Client: The target site has a tyrosine in a loop, with arginines close by. What suits such a surface?

Consultant: Which protein and binder do you mean?

Client: The target is a bacterial DUF1018 domain-containing protein, possibly just one domain: MLDHKKLAVIHIVKKELKISEQEYRDTLEKISGVRSAKDLDNSDFQRLMRYFAKSGHYRASREGITFRQRMYIKHLLQDLAWDATHYTNFLKKYYKISETEALSKKEAGKVIESLKHILAGRK

The starting minibinder is: DDFWDVMDEFLDIDDEEIEEEYEKTVKKLEKVVRQSKEDDDIEKLFEIFFKAMFEIIEYLKKQ

Predicted structure:
């Protein structure tokens, strides 16, 4: 039986992906043979999470900055020793946005290349 | 699977400690995603779980 935090994870993800109750119950039965999440074992939980990750329900962040891009920018800013104000001014000046989360995947790639170029120019 | 090990570790943390352990968990997940190279499934799993971690912490604060 899944613990309450794993049940909470499933509920949160179902809500975020806007999966109907009917589709959710049909998916549980397909993956695990049960119709209630509390009856899943841990391997079924992992399969359900992979199903959620592969679904086409990921709409808003599909074209947005990825986790790996966010991490790369974070490390570049640390190496540059830029504070948040400097970085925000850079984003506003060159990309006309005020925060990293608003970057598209393509724009984030350009930000990364710009920061790499600036860092390399320091020596 | 290193991602699943880290997720299980985080979800096993006591409710009163979970907010303090969050930053350590994020650092571990960053390493796992970085080491997975270009596995898009792992990146998507992290984004989904990362958002769920925030929601869990916010829920616990309201209790």

Consultant: Every structure and effect here is a computed prediction, with no binding measurements behind it. Each candidate is compared with the reference, the best design so far, and only an improvement replaces it.

Client: If W4Q were made, would binding suffer?

Consultant: Yes, predicted binding suffers. The edit removes a large aromatic ring from the binder's first helix. Neither the start nor this candidate docks reliably, so contacts cannot explain the drop.

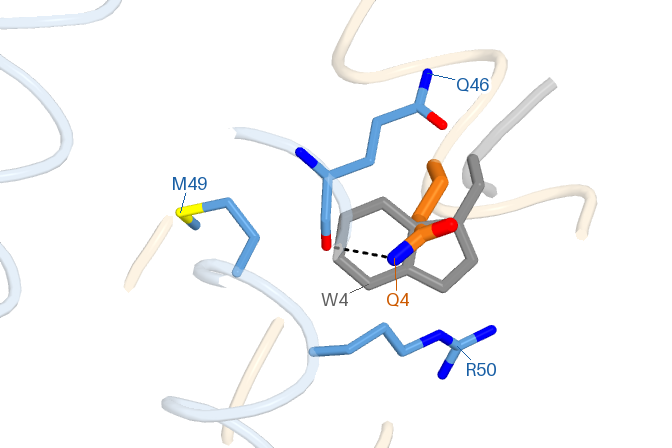
W4Q near target Gln46, Met49 and Arg50, with the old side chain gray, the new one orange and target residues blue. These views use one predicted model apiece and draw its polar contacts as dashes; the text goes by what most predictions agree on, which may be fewer bonds.

Client: Does D41W leave binding unchanged?

Consultant: Yes, roughly unchanged in the model. The tryptophan, in the third helix, lies against target Arg50 and Lys54, but covering their long side chains brings no clear gain.

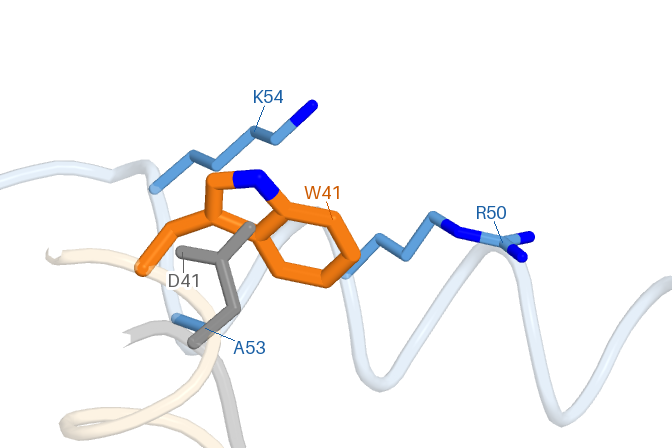
D41W beside target Arg50, Ala53 and Lys54.

Client: Is E43Q bad news for binding?

Consultant: No, it is predicted to be neither good nor bad. The third helix loses a negative charge, and the glutamine finds no lasting partner on the target.

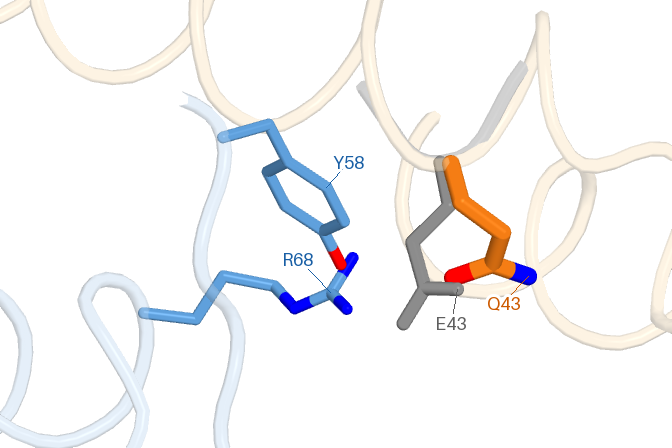
E43Q overlaid near target Tyr58 and Arg68.

Client: How's binding affected by K37D?

Consultant: Hardly at all, by prediction. This reverses a charge in a binder loop, and the docking remains uncertain.

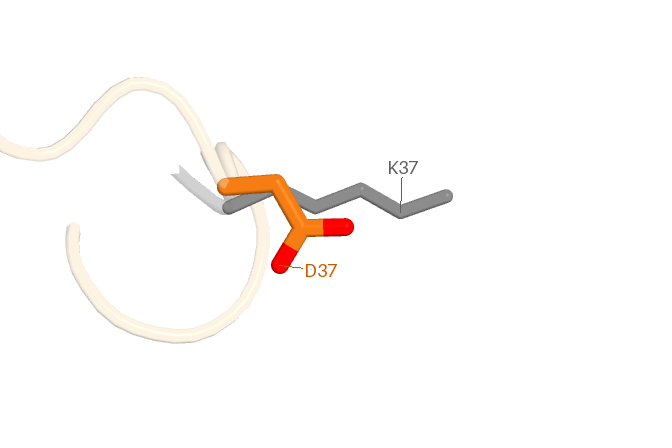
K37D overlaid, with no target residue close enough to draw.

Client: After A52G, does binding go down?

Consultant: Yes, computed binding falls. There is no dependable pose to read, but glycine favors helices less than alanine does and may loosen the third helix.

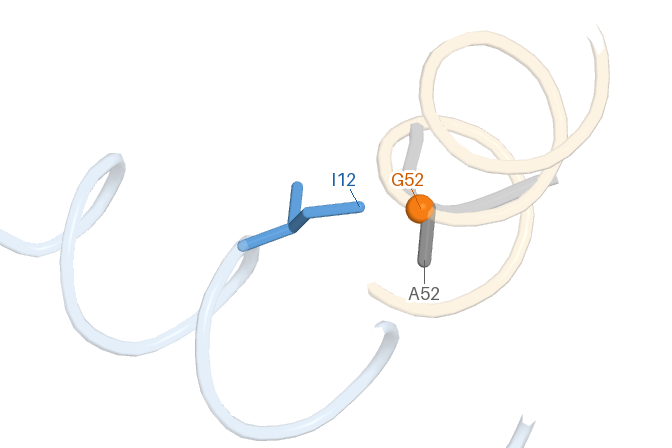
A52G overlaid near target Ile12.

Client: Would binding suffer with A52R instead?

Consultant: No, it is expected to hold steady. Arginine suits helices, which fits that inference, though the binder's placement is still unresolved.

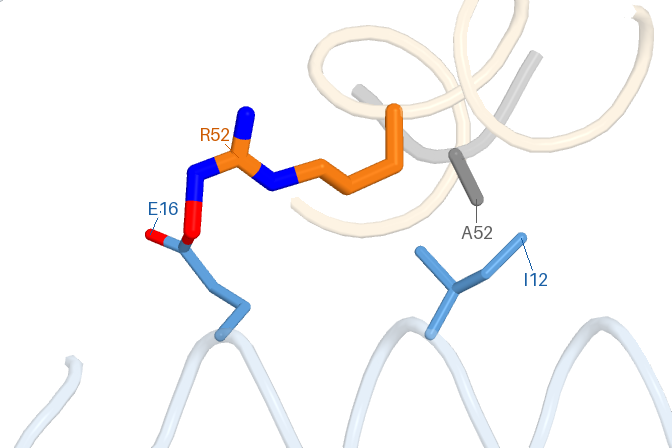
A52R overlaid near target Ile12 and Glu16.

Client: Does E47D leave binding as it is?

Consultant: No, predicted binding goes up, and this becomes the reference. The binder now docks convincingly, with Asp47 in its third helix hydrogen-bonding to target Tyr58 and forming a salt bridge with target Arg62. The charge is the same, so the shorter side chain probably positions it better.

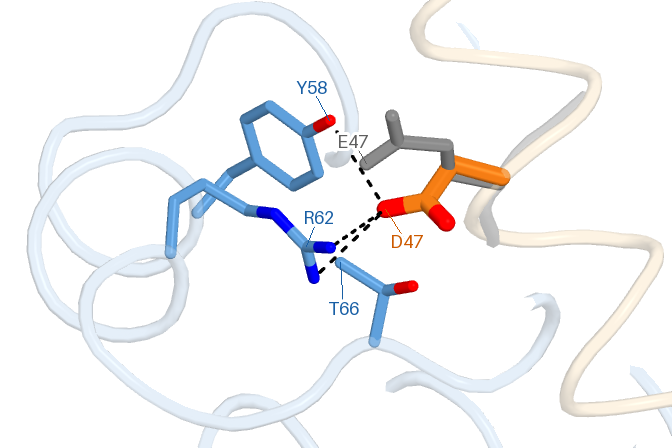
E47D overlaid beside target Tyr58, Arg62 and Thr66.

Client: Is F49L bad news?

Consultant: Yes, the prediction is worse. Binder Phe49, in the third helix, rests on target Val9, whereas leucine only grazes Val9 and Met49. Binder Met7 also leaves target Phe45, and binder Asp12 nears the like-charged target Asp3. A new salt bridge from binder Asp1 to target Arg50 apparently cannot compensate.

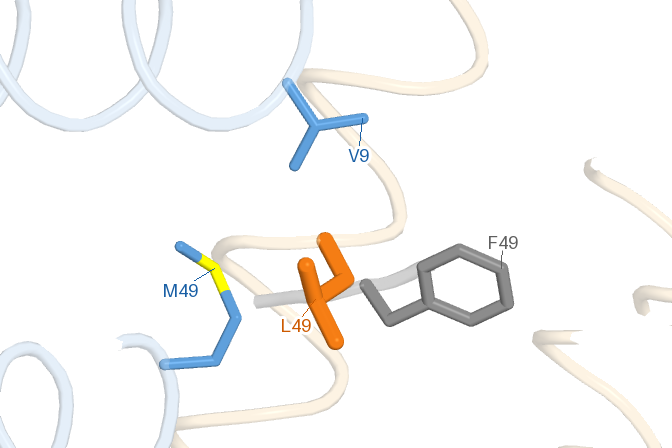
F49L beside target Val9 and Met49.

Client: How's binding affected by L11M with K61F?

Consultant: Very badly, in the model. Binder Leu11, in the first helix, packs against target Lys5, Lys6 and Val9 and makes a backbone hydrogen bond to Lys5, while binder Lys61 has no regular partner. With both edits, reliable docking disappears. Leu11 is the likelier cause, but neither edit is isolated.

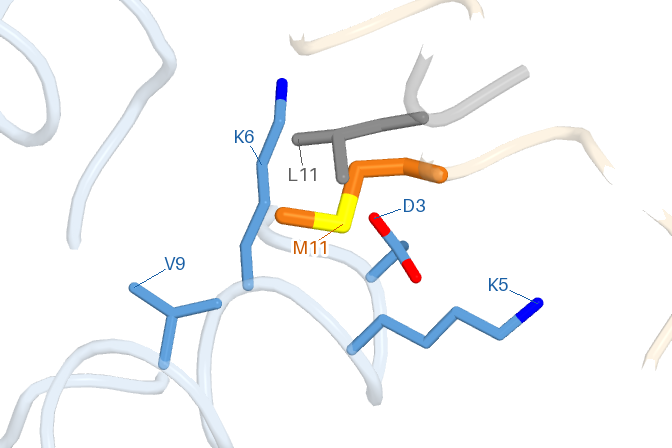
L11M near target Asp3, Lys5, Lys6 and Val9.

Client: After K44G, does binding drop?

Consultant: No, it is predicted to stay level. Binder Lys44, in the third helix, leans on target Ala53 and Tyr58. Glycine scarcely reaches them, and binder Phe49 loses target Val9. Perhaps shedding a positive charge near the target's arginines offsets the lost packing.

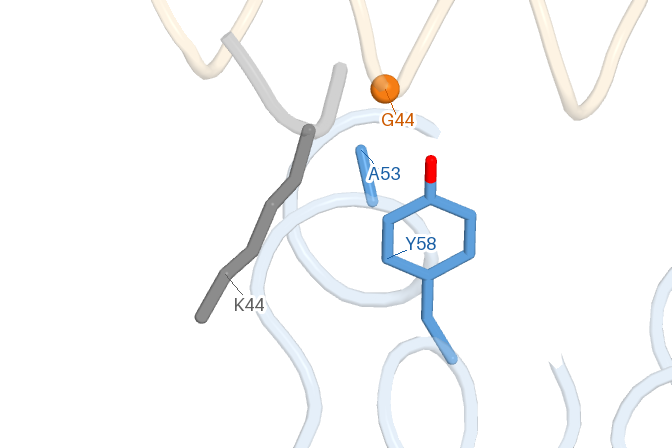
K44G beside target Ala53 and Tyr58.

Client: If D15E and F54N were made together, would binding suffer?

Consultant: Yes, modelled binding suffers. Binder Asp15, in the second helix, forms a salt bridge with target Lys5, and binder Phe54, in the third, covers target Met71. Neither replacement keeps a steady contact. Binder Glu43 gains a salt bridge to target Arg68, but binder Lys51 loses one to target Glu16. Either edit could be responsible.

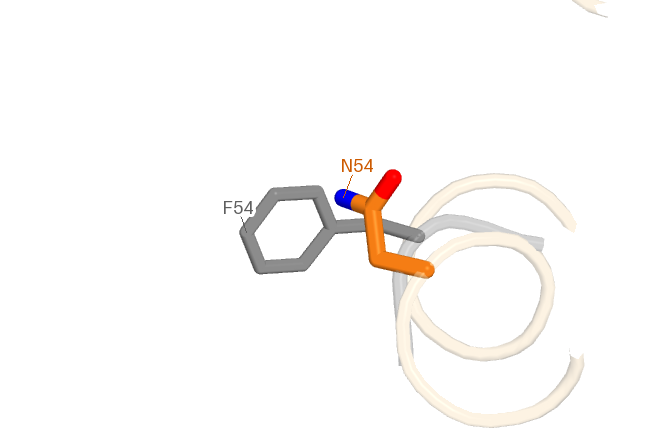
F54N overlaid, with no target residue close enough to draw.

Client: Does I56T leave binding unchanged?

Consultant: No, predicted binding falls sharply. Binder Ile56, in the third helix, only brushes target Lys5, Val9 and Ile12, yet with threonine the docking becomes unreliable. Such light contacts hardly explain that. The smaller, polar residue may also disturb the binder's own core.

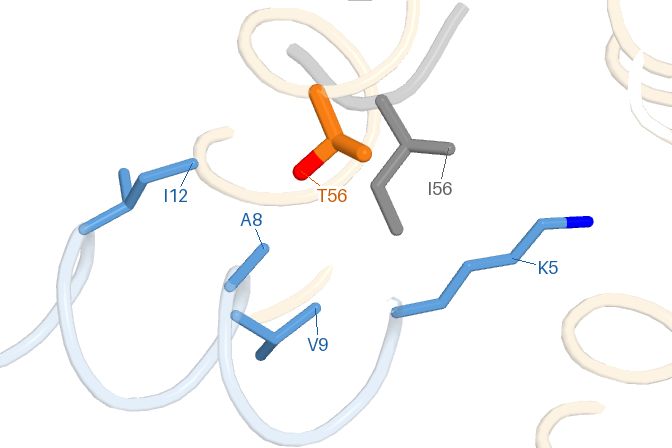
I56T near target Lys5, Ala8, Val9 and Ile12.

Client: Is D47Q with A52Q bad news?

Consultant: Yes, the computed result is worse. Neutral Gln47 rests on target Tyr58, Arg59 and Ala60 without the aspartate's hydrogen bond or salt bridge. Binder Ala52 sits on target Val9 and Ile12, while Gln52 meets Ile12 and Glu16. The whole binder shifts, and its Asp41 loses a salt bridge to target Lys54. The two edits' effects cannot be separated.

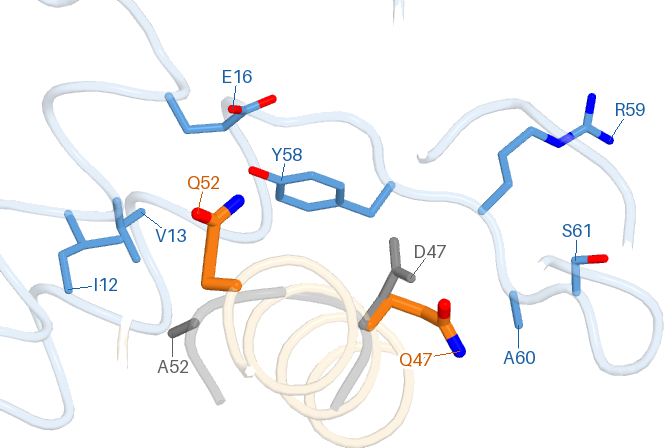
D47Q and A52Q overlaid near target Ile12, Val13, Glu16, Tyr58, Arg59, Ala60 and Ser61.

Client: How's binding affected by D14L with D47N?

Consultant: Negatively, by prediction. Binder position 14, in a loop, just skims target Lys5 either way. Asn47 trades the Tyr58 and Arg62 links for packing on target Thr66 and a hydrogen bond to the target's Phe67 backbone. Asparagine is about aspartate's size, so the missing charge is suspect, though D14L may contribute.

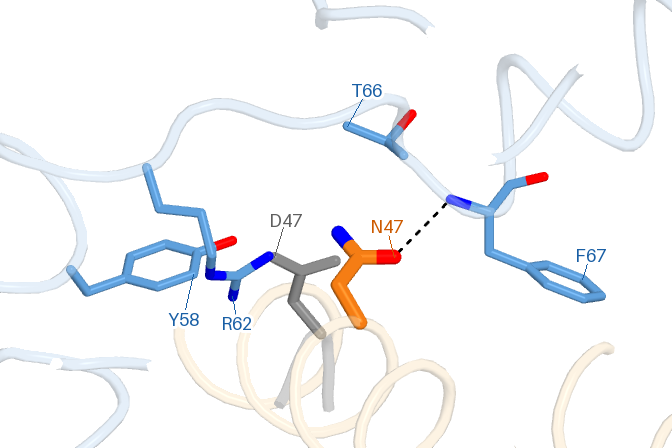
D47N beside target Tyr58, Arg62, Thr66 and Phe67.

Client: After K44E with K51A, does binding go down?

Consultant: No, predicted binding rises, making this the reference, with E47D retained. Glu44 keeps the packing on target Ala53 and Tyr58 and adds a salt bridge to Arg62. Binder Lys51, also in the third helix, pairs with target Glu16 but sits near the positive Arg62. Alanine gives up both and nestles against target Phe67 and Arg68. Binder Ile48 also gains target Phe67, and binder Phe54 gains target His75. Better charge matching is a plausible reason, credited to the pair.

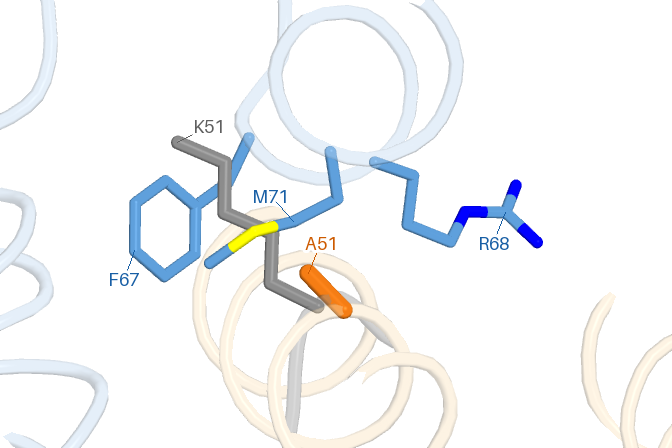
K51A overlaid beside target Phe67, Arg68 and Met71.

Client: If F49L were made on this reference, would binding suffer?

Consultant: No, it is predicted to improve, so the edit joins the reference. Here binder Phe49 only grazes target Val9 and Met49, while leucine packs on Met49. Binder Trp4 and Leu11 gain target Phe45 as Met7 loses it, and binder Asp8 hydrogen-bonds to target Asn42. The same edit hurts the earlier reference, so its value seems to depend on how the binder sits.

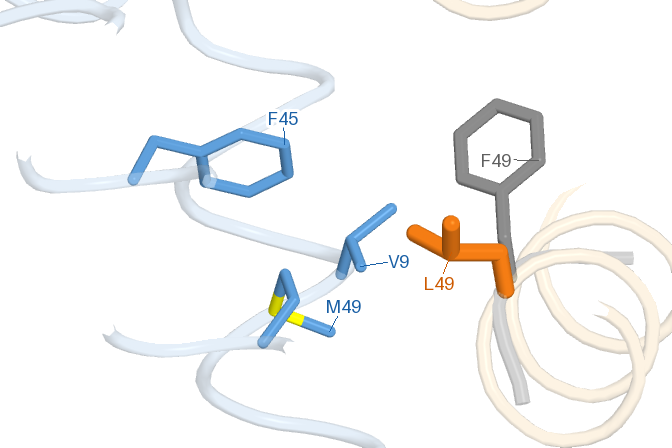
F49L beside target Val9, Phe45 and Met49.

Client: Does L11A leave binding unchanged?

Consultant: No, modelled binding declines. Alanine keeps the backbone hydrogen bond to target Lys5 and touches target Asp3 and Lys6, but loses leucine's contact with target Phe45. Binder Ala52 also leaves target Ile12. A methyl group is probably too short for this hydrophobic patch.

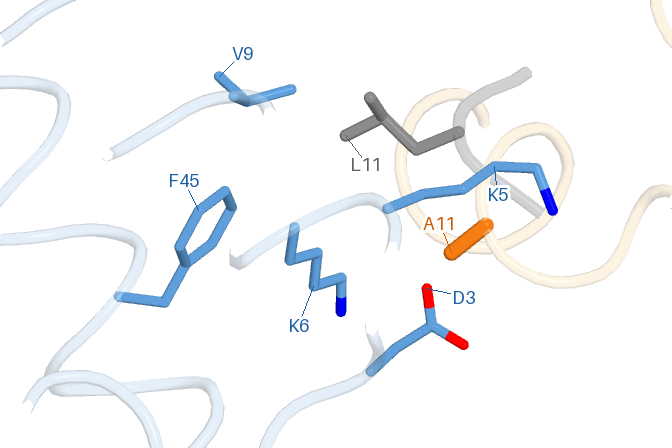
L11A near target Asp3, Lys5, Lys6, Val9 and Phe45.

Client: Is L11A with I56L bad news?

Consultant: Yes, it is predicted to be worse than the reference. Ala11 again misses target Phe45, and Leu56 meets target Lys5 and Ala8 where isoleucine meets Ala8 and Ile12. Binder Asp8 loses its hydrogen bond to target Asn42. Since L11A hurts alone, the effect of I56L is unclear.

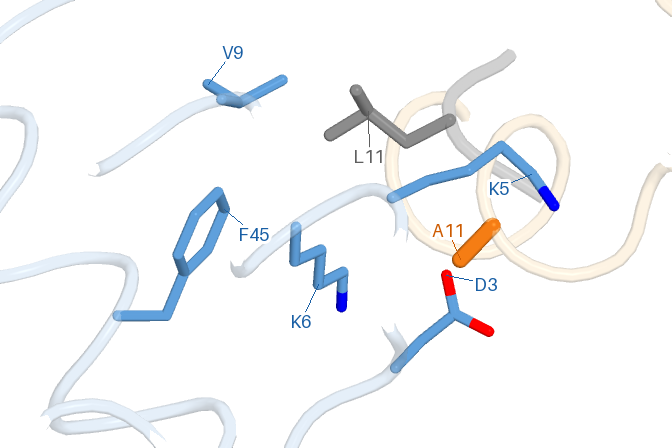
L11A, from the paired candidate, near target Asp3, Lys5, Lys6, Val9 and Phe45.

Client: Which design comes out best?

Consultant: The one carrying K44E, E47D, F49L and K51A, with a confident modelled interface and far better predicted binding than the start: DDFWDVMDEFLDIDDEEIEEEYEKTVKKLEKVVRQSKEDDDIEELFDILFAAMFEIIEYLKKQ

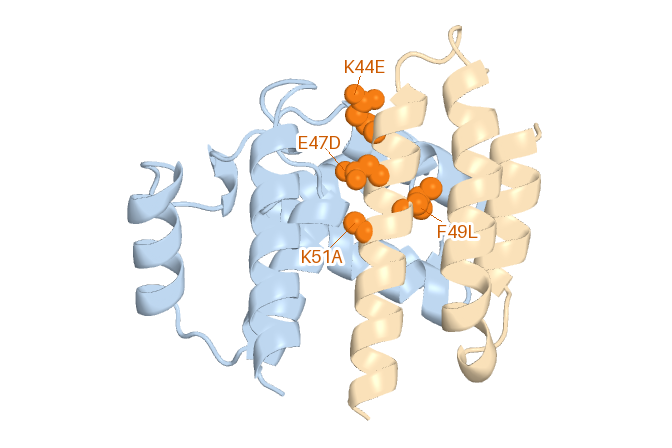
The final complex, with the target pale blue, the binder pale orange and changed side chains as orange spheres.

Client: So what does this target want?

Consultant: The predictions favor acidic binder residues around its Tyr58 and Arg62 loop. In the final model, binder Glu43 and Glu44 pair with Arg62, while Asp47 hydrogen-bonds to target Tyr58, Thr66 and the backbone of Phe67 and Arg68. Binder Asp15 and Asp41 pair with target Lys5 and Lys54.

They also favor well-fitted hydrophobic side chains: binder Trp4 and Leu11 on target Phe45, Leu49 on Met49, Ile48 against Phe52 and Phe67, Phe54 on Met71, and small Ala52 with Ile56 on Ile12.

They argue against shrinking binder position 11, polar residues at 4 or 56, and glycine at 52. On evidence from paired edits only, they also discourage a neutral residue at 47 and lysines facing target Arg62.